Engineer: The target is the RxLR effector protein Avh241 from Phytophthora sojae.

Target sequence: LSDNAVASTLAVARSEIGAPSAVYSERLLRSEPQDEDTFEDRAFGLNWLRLRWLRLGAAKAKTTDVISARESKWIEAWANKNLSPNYVYKQLGLAKQGDKAMQSQNYRIFEAYTERLFAKDQALYTKWLDAKMTPEDVYKALKLDKLLGAKAANSPDFRRYEVYMFKWHELN

Starting minibinder: SKEERKKKLQKFQKELLEHYKKFLGPEALKEIEKANKKIEENHDKISDKEIILLLFTTFYTVHSEHPNPNKEKKK

Computed backbone of the complex, before any changes:
């Protein structure tokens, strides 16, 4: 093999732009965008309930971290591929960090992603509310009743259903 | 009003719990009920944005941790 092949391997290892975020972004974009039916989901769920408690205990800790233009492009690309929040959480390495995930630099990227998904779906929630759809109507319209437990739970559509049910009860 | 918001939150939590009962065993449901109680106790300190963030992330982990004890027995 040529010296260029060896140099290219080393250059990739060394020329990766500073932040670990660049590596995660490229990996997420190269991954097949599939439902979350992998058996590894269960191993990465450890301690998340505890993280939920920590977030409530922190009582609106505000992040002032700015999402860079590069990170915004990654978030937009992920949202266009409709990657589930759980998949992104795992691929950002947050599931492995247990209690410390909320202190990770990558957690702010995850928060921004969830906010982008919510913003992307606002027109959909408005359309359903205008059509006077109940949460059960939405559950069936999203065909969640036809999915098996783990696939339904990992679907981005289940998150849409949950958010819609929350909005429905706010208004009713 | 804070009381009206609390009532609506309770209705939301109850309805969502009924759906979780279709997927989850009793241990996972206990953990969800604990979380619902903590949210209710702090209803005036948690924003809609924070609730939505929790919804986007929490169900997967509770579902993953409790319904499959064979995976949970790894040492």
């Amino acid at each position: 093999l040529s010296d260029n092949a060896v140099a290219s391997t080393l250059a990739v290892a060394r020329s990766e732009i500073g932040a670990p975020s660049a590596v995660y972004s490229e990996r997420l974009l190269r991954s097949e965008p599939q439902d979350e039916d992998t058996f590894e989901d269960r191993a990465f769920g450890l301690n998340w309930l505890r993280l939920r408690w920590l977030r409530l205990g922190a009582a609106k800790a505000k992040t002032t971290d700015v999402i860079s233009a590069r990170e915004s492009k990654w978030i937009e690309a992920w949202a266009n591929k409709n990657l589930s929040p759980n998949y992104v959480y795992k691929q950002l390495g947050l599931a492995k960090q247990g209690d410390k995930a909320m202190q990770s630099q990558n957690y702010r990227i995850f928060e921004a992603y969830t906010e982008r998904l919510f913003a992307k779906d606002q027109a959909l929630y408005t359309k359903w509310l205008d059509a006077k759809m109940t949460p059960e109507d939405v559950y069936k319209a999203l065909k969640l009743d036809k999915l098996l437990g783990a696939k339904a739970a990992n679907s981005p559509d289940f998150r849409r259903y949950e958010v819609y049910m929350f909005k429905w009860h706010e208004l009713n | 009003s804070k009381e009206e918001r609390k009532k609506k939150l309770q209705k939301f939590q109850k309805e969502l719990l009924e759906h979780y009962k279709k997927f989850l065993g009793p241990e996972a449901l206990k953990e969800i009920e604990k979380a619902n109680k903590k949210i209710e106790e702090n209803h005036d300190k948690i924003s809609d944005k924070e609730i939505i963030l929790l919804l986007f992330t929490t169900f997967y982990t509770v579902h993953s941790e409790h319904p499959n004890p064979n995976k949970e027995k790894k040492k």

Analyst: All structures and binding effects here are model predictions, and experiments might show something different.

Engineer: The first trial is K8→S, in the binder's first helix. That lysine lies against target H169 and E170 and hydrogen-bonds to the E170 backbone. What happens?

Analyst: Predicted binding is weaker. Serine bonds to the backbone of target H169 but loses the lysine's packing, probably because it is too small to cover this patch. K8 stays.

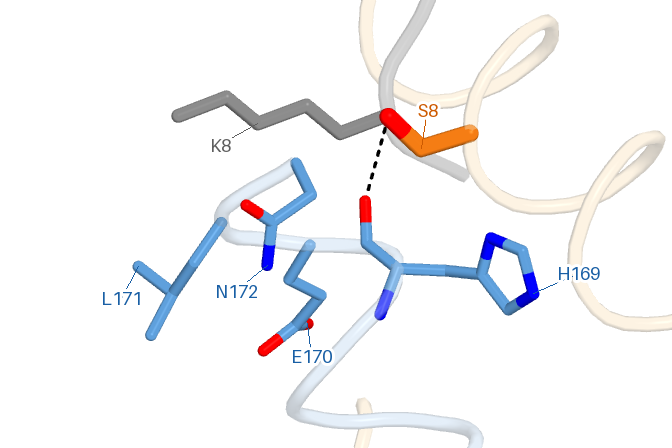
Binder K8→S beside target H169, E170 and N172, with the old side chain gray, the new one orange and target residues blue. Each close-up shows one of several predicted models, with close polar atoms joined by dashes; the text goes by what most predictions agree on, which may be fewer bonds.

Engineer: What about E31→M + H63→T + K71→W? Of these, only H63 has a steady partner, target A150.

Analyst: Predicted affinity is essentially unchanged, so the starting design stays. In an altered pose, binder M31 meets target F39, A43 and F44, while binder W71 takes over the A150 contact. Binder helix 3 loses some packing, which may offset those gains.

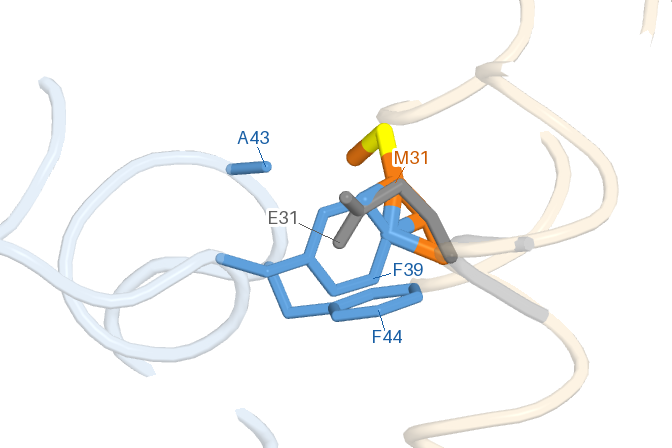
E31→M near target F39, A43 and F44, with the old binder overlaid on the new pose.

Engineer: Next is H19→Q + K38→I + L55→Q, one in each of the first three helices. H19 touches target Y139 and hydrogen-bonds to Y161, K38 rests on target W53, and L55 on target E162.

Analyst: This ranks better and becomes the best design so far. Binder Q19 stays against target Y161, I38 meets target R50, and Q55 has no lasting contact. The binder repositions, and its T57 bonds to target Y107. Removing a greasy leucine from beside an acid may help, but no substitution is isolated.

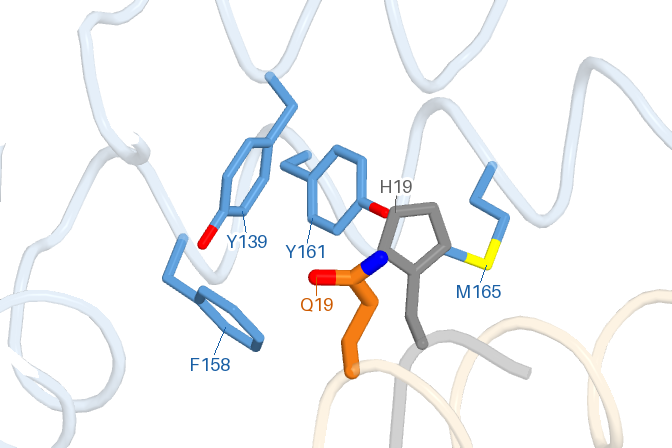
H19→Q among target Y139, F158, Y161 and M165.

Engineer: And A35→Y + I46→L + T58→I? Binder A35 in helix 2 and I46 in the following loop lack steady contacts, while T58 grazes target W53.

Analyst: Predicted affinity increases, and all three carry forward. As the pose adjusts, binder Y35 hydrogen-bonds to target N47 and lies against L51. Binder L46 brushes target A58, and I58 has no regular partner. Tyrosine plausibly spans a gap that alanine cannot, though the credit belongs to the set.

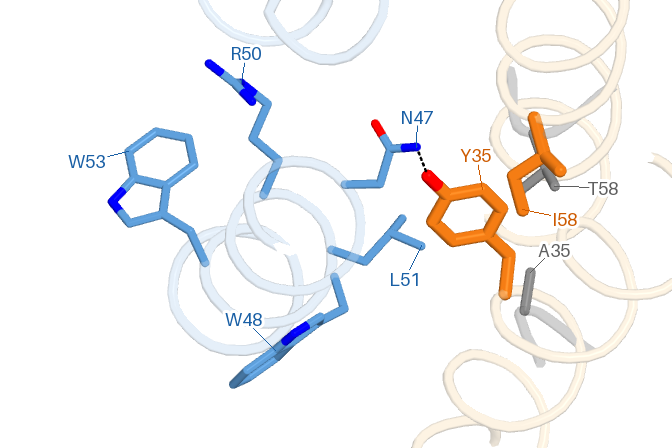
A35→Y + T58→I with target N47, L51 and W53.

Engineer: How does E15→D + F56→Q + T61→M fare? E15 touches target P135 and M165 and bonds to H169. In helix 3, F56 contacts target T114, F118, R159 and E162, and T61 contacts target G98 and D99.

Analyst: It ranks about level and is not kept. Binder D15 retains target M165 and H169, M61 keeps the threonine's partners, and Q56 touches only target R159. New contacts elsewhere, including a bond from binder N42 to target W48, may compensate for the missing ring.

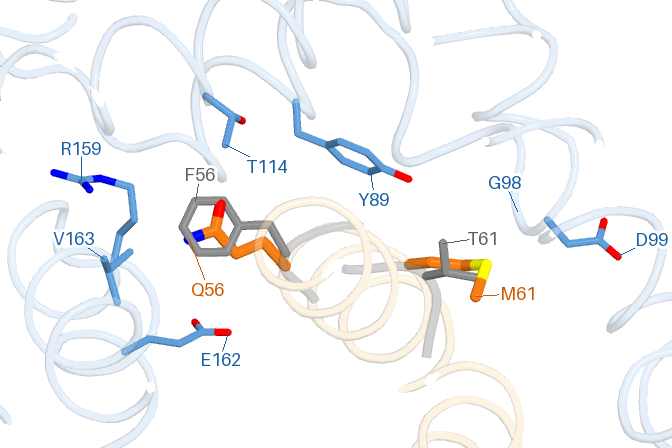
F56→Q + T61→M with target G98, D99, T114 and R159.

Engineer: Suppose the combination is F56→Q + T61→M + N68→D. Binder N68 sits in a loop without a steady partner.

Analyst: The predicted effect is neutral, and the best design so far stands. Binder Q56 again touches only target R159, while D68 bonds to the backbone of target A150. Both trials suggest that position 56 can do without a ring, at least alongside binder M61.

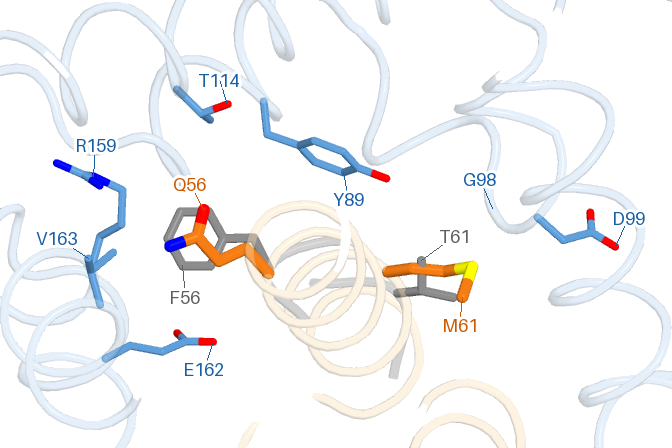
F56→Q + T61→M near target G98, D99, R159 and E162.

Engineer: What of D48→S + T57→S + E65→N, all in helix 3? D48 touches target F166 and sits near the like-charged E170. T57 contacts target M102 and bonds to Y107, and E65 skims target N47.

Analyst: It probably ranks worse and is set aside. Binder S48 hydrogen-bonds to target E170, N65 brushes target A95, and S57 exchanges both of the threonine's partners for target Y89. That exchange might cost more than relieving the charge repulsion gains, but the whole binder also moves.

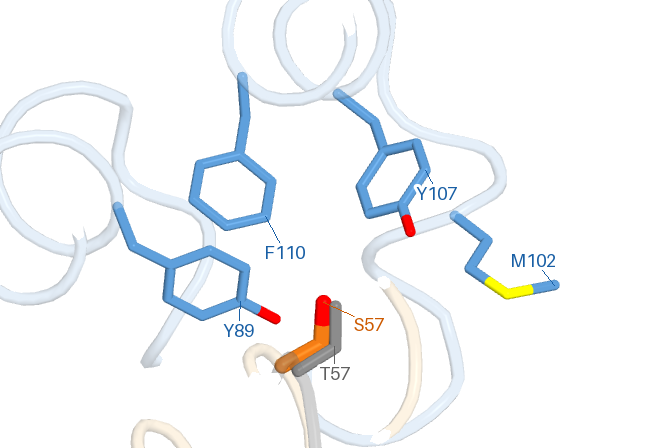
T57→S among target Y89, M102, Y107 and F110.

Engineer: Then E15→H + E31→S + D48→I? E15 and D48 have the contacts already described, and E31 now bonds to target N47.

Analyst: Predicted binding hardly changes, so none is kept. Binder H15 preserves the bond to target H169, S31 loses its contact, and I48 lies against target F166 and E170. Removing the acid at binder position 48 again brings no net gain in combination.

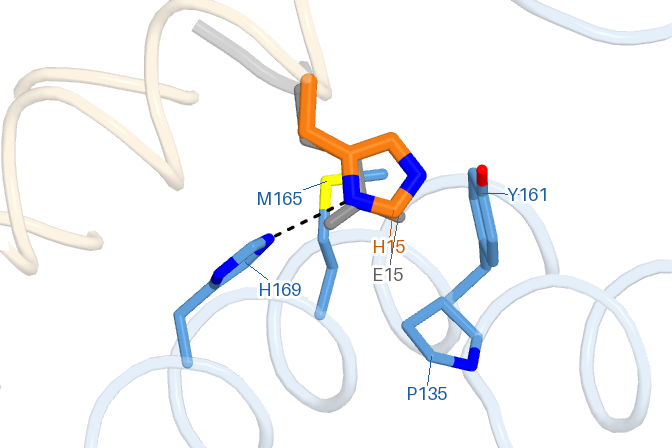
E15→H beside target P135, M165 and H169.

Engineer: What does Y60→F do? This helix 3 tyrosine sits among target P85, N86, Y89, F110 and R159, hydrogen-bonding to R159 and the N86 backbone.

Analyst: It is predicted to improve binding and joins the best design so far. Phenylalanine keeps the same neighbours without those hydrogen bonds. The binder resettles, bringing its F56 against target V163 and letting T61 bond to target Y89. This partly hydrophobic site seems to prefer a plain ring, perhaps because the hydroxyl's bonds do not repay the cost of taking it out of water.

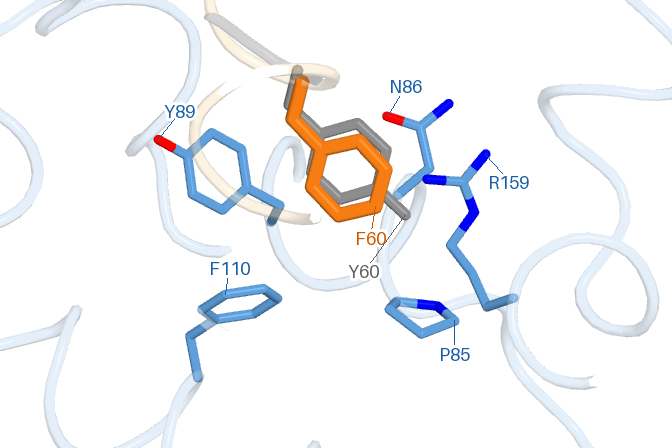
Y60→F among target P85, N86, Y89, F110 and R159.

Engineer: And E27→Y, at a helix 2 position with no lasting target contact?

Analyst: The ranking is much the same, and E27 stays. Tyrosine finds no steady partner either, which probably explains the indifference.

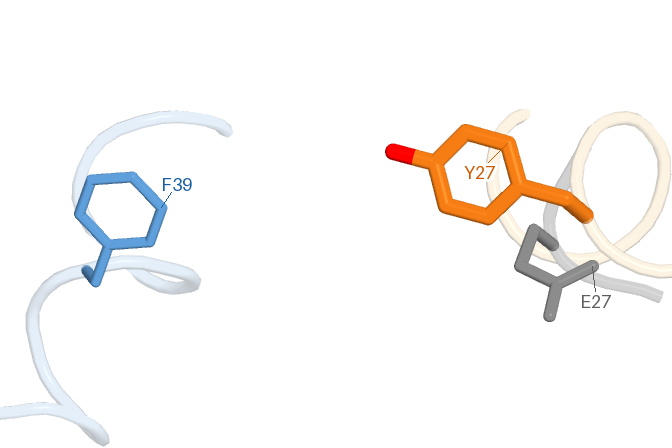
E27→Y with target F39.

Engineer: Next comes F12→D + N42→F + E50→D. F12, in helix 1, lies against target E162, M165, F166 and H169. N42 has no regular partner, and E50 touches target K60.

Analyst: The predicted effect is strongly negative, and the set is dropped. The binder cannot be placed reliably, so there are no new contacts to interpret. Replacing a ring with an acid beside hydrophobic residues and target E162 is a plausible cause, though the other substitutions may contribute.

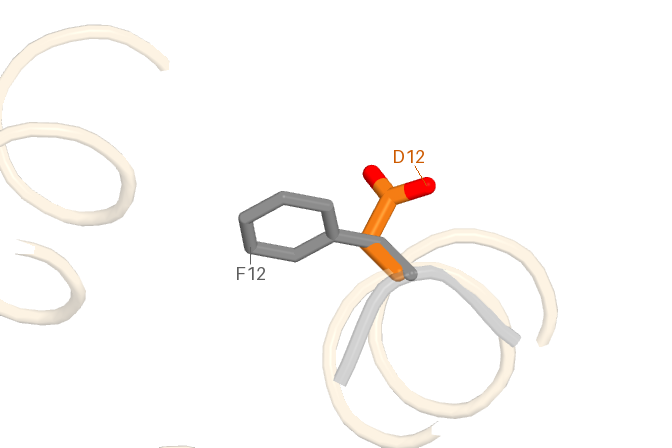
F12→D, with the old binder overlaid on the new pose and no target residue drawn.

Engineer: How about Q19→H + F60→Y + E65→N? Q19 now bonds to target Y161, F60 occupies the site around target Y89 and F110, and E65 has no steady contact.

Analyst: Predicted affinity decreases sharply, so nothing carries forward. Binder H19 bonds to target Y139, N65 to target R42, and Y60 to target D37, having left most of its site. Binder K8 also loses its contacts. The rearrangement may explain the drop, but tyrosine occupies that site in earlier designs, so the hydroxyl alone need not force it.

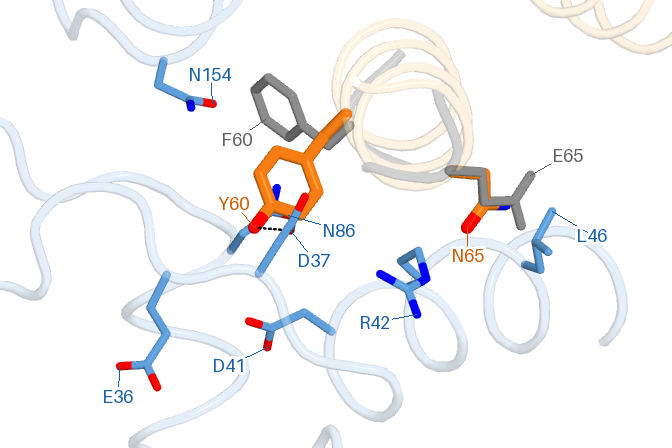
F60→Y + E65→N near target D37, R42 and N86, with the old binder overlaid on the new pose.

Engineer: In helix 2, what about Y35→W + I38→L + I39→F? Y35 currently touches target L49, I38 touches target W53, and I39 has no consistent partner.

Analyst: Predicted binding is about as strong as before, and the set is not adopted. Binder W35 covers target G45, W48 and L49, L38 meets target L46 and L49, and F39 grazes that same L49. Extra bulk seems to offer little here, or is offset by losses such as the bond from binder Q19 to target Y161.

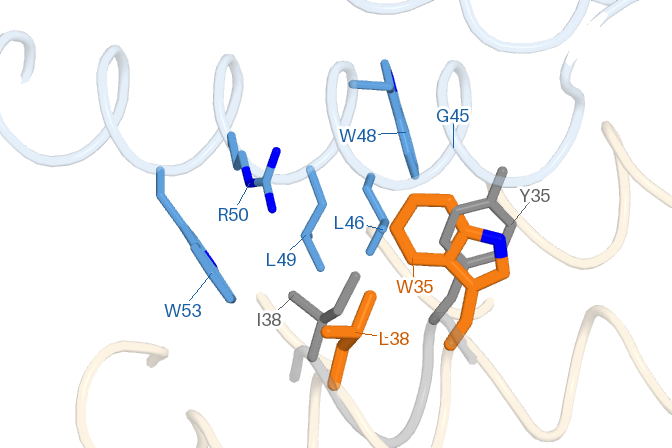
Y35→W + I38→L with target G45, L46, W48, L49 and W53.

Engineer: And E31→T? In the best design so far, that glutamate has no steady contact.

Analyst: There is no appreciable predicted effect, so E31 remains. Threonine hydrogen-bonds to target E40, but binder I52 and F56 lose contact with target F118, possibly cancelling the benefit.

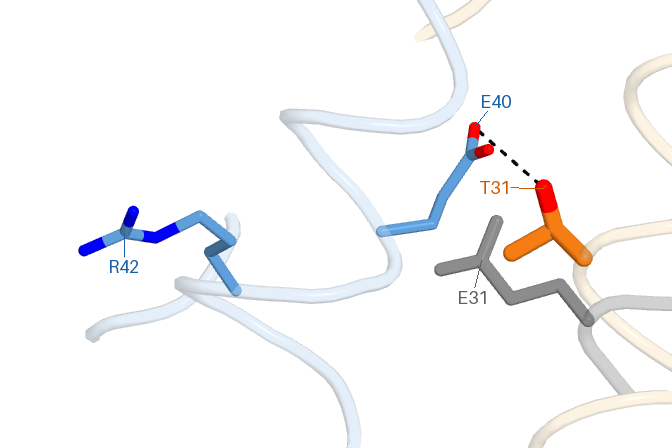
E31→T beside target E40 and R42.

Engineer: What happens with F12→D + F60→W + H66→I? F12 sits by target M165 and F166, F60 by target Y89 and F110, and binder H66 is a loop residue without a regular partner.

Analyst: It ranks far worse and is discarded. No dependable arrangement of the complex emerges. Both trials containing F12→D end this way, which casts suspicion on it, but tryptophan could also crowd the site at binder position 60.

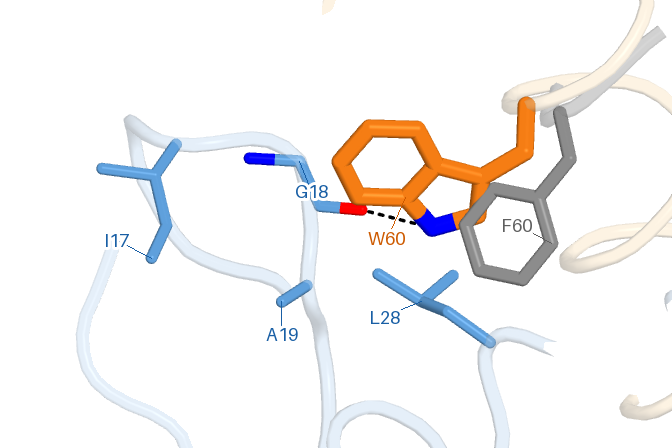
F60→W with target I17, G18, A19 and L28, with the old binder overlaid on the new pose.

Engineer: What about K8→T? The lysine still contacts target H169 and E170 and bonds to the E170 backbone.

Analyst: Predicted affinity holds steady, and K8 is retained. Threonine loses the bond but stays against both target residues. Serine loses that packing in the starting design, so coverage may matter more here than the charge or the hydrogen bond.

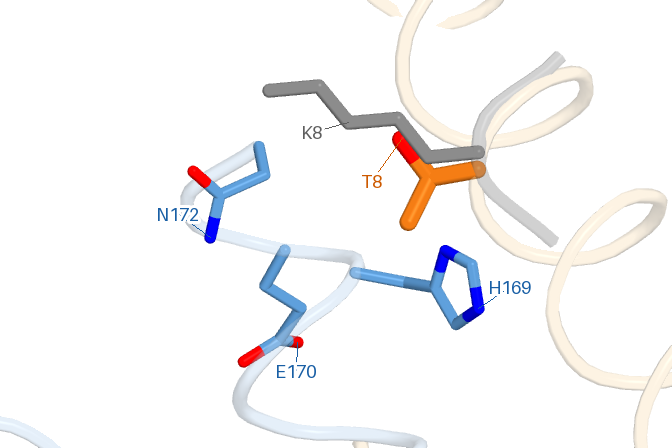
K8→T beside target H169, E170 and N172.

Engineer: And F56→M + F59→N + F60→Y? F56 contacts target P85, T114, F118, R159, E162 and V163. F59 touches target A153 and R159, and F60 fills its site by target Y89 and F110.

Analyst: This is predicted to impair binding severely and is not kept. Binder M56 retains target F118, R159 and V163, while N59 bonds to target E162. Binder Y60 bonds to target S84 and loses Y89 and F110 as the pose changes. Disturbing three neighbouring rings probably removes too much hydrophobic packing, though their shares cannot be separated.

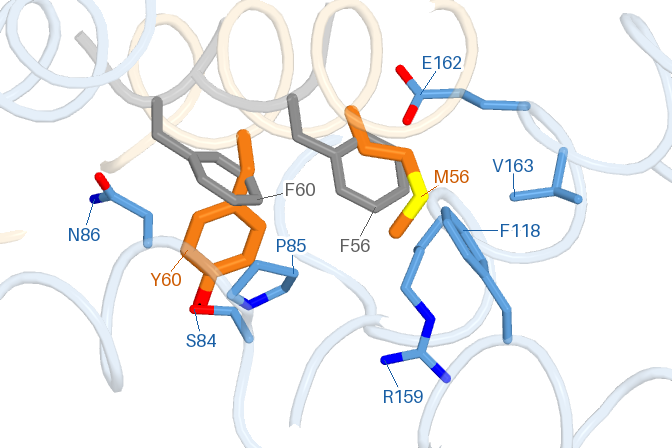
F56→M + F60→Y with target S84, N86, F118, R159 and V163.

Engineer: Which design is best overall?

Analyst: The one carrying H19→Q + A35→Y + K38→I + I46→L + L55→Q + T58→I + Y60→F. Its predicted binding is far stronger than the starting design's, and its interface is modelled with confidence.

Its sequence: SKEERKKKLQKFQKELLEQYKKFLGPEALKEIEKYNKIIEENHDKLSDKEIILLQFTIFFTVHSEHPNPNKEKKK

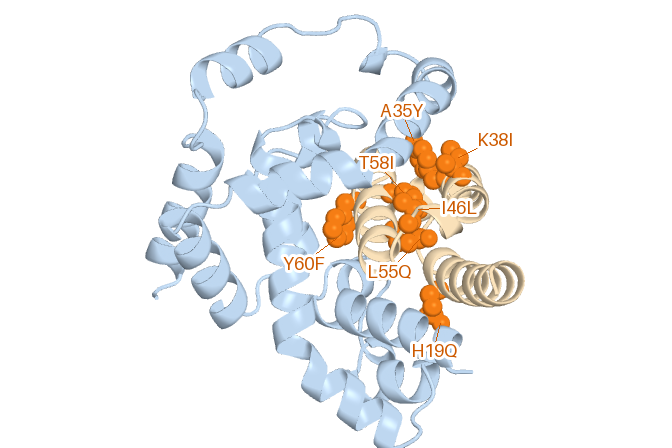
The whole final complex, with the target pale blue, the binder pale orange and side chains that differ from the start as orange spheres.

Engineer: So what does this target want from a binder?

Analyst: The predictions favor hydrophobic faces on binder helices 1 and 3. Along helix 1 and the next loop, F12, L16, Y20 and F23 cover the surface around target F158, M165 and F166. Polar E15 and Q19 supply hydrogen bonds to target H169 and Y161. At binder position 8, lysine or threonine appears preferable to serine.

On helix 3, the clearest preference is phenylalanine over tyrosine at 60, facing target P85, Y89 and F110. Binder I52, L53, F56 and F59 extend that surface, although 56 tolerates glutamine in some combinations. Threonine at 57, bonded to target Y107, is probably worth keeping. On helix 2, Y35 and I38 face target L49 and W53 and belong to favored combinations, but more bulk there brings no predicted gain.

The predictions argue against an acid at binder position 12 and against making 56, 59 and 60 more polar together, though both lessons come from combined substitutions. They offer little reward for the changes tried at 27 and 31, and they tend to favor preserving the central packing over adding hydrogen bonds.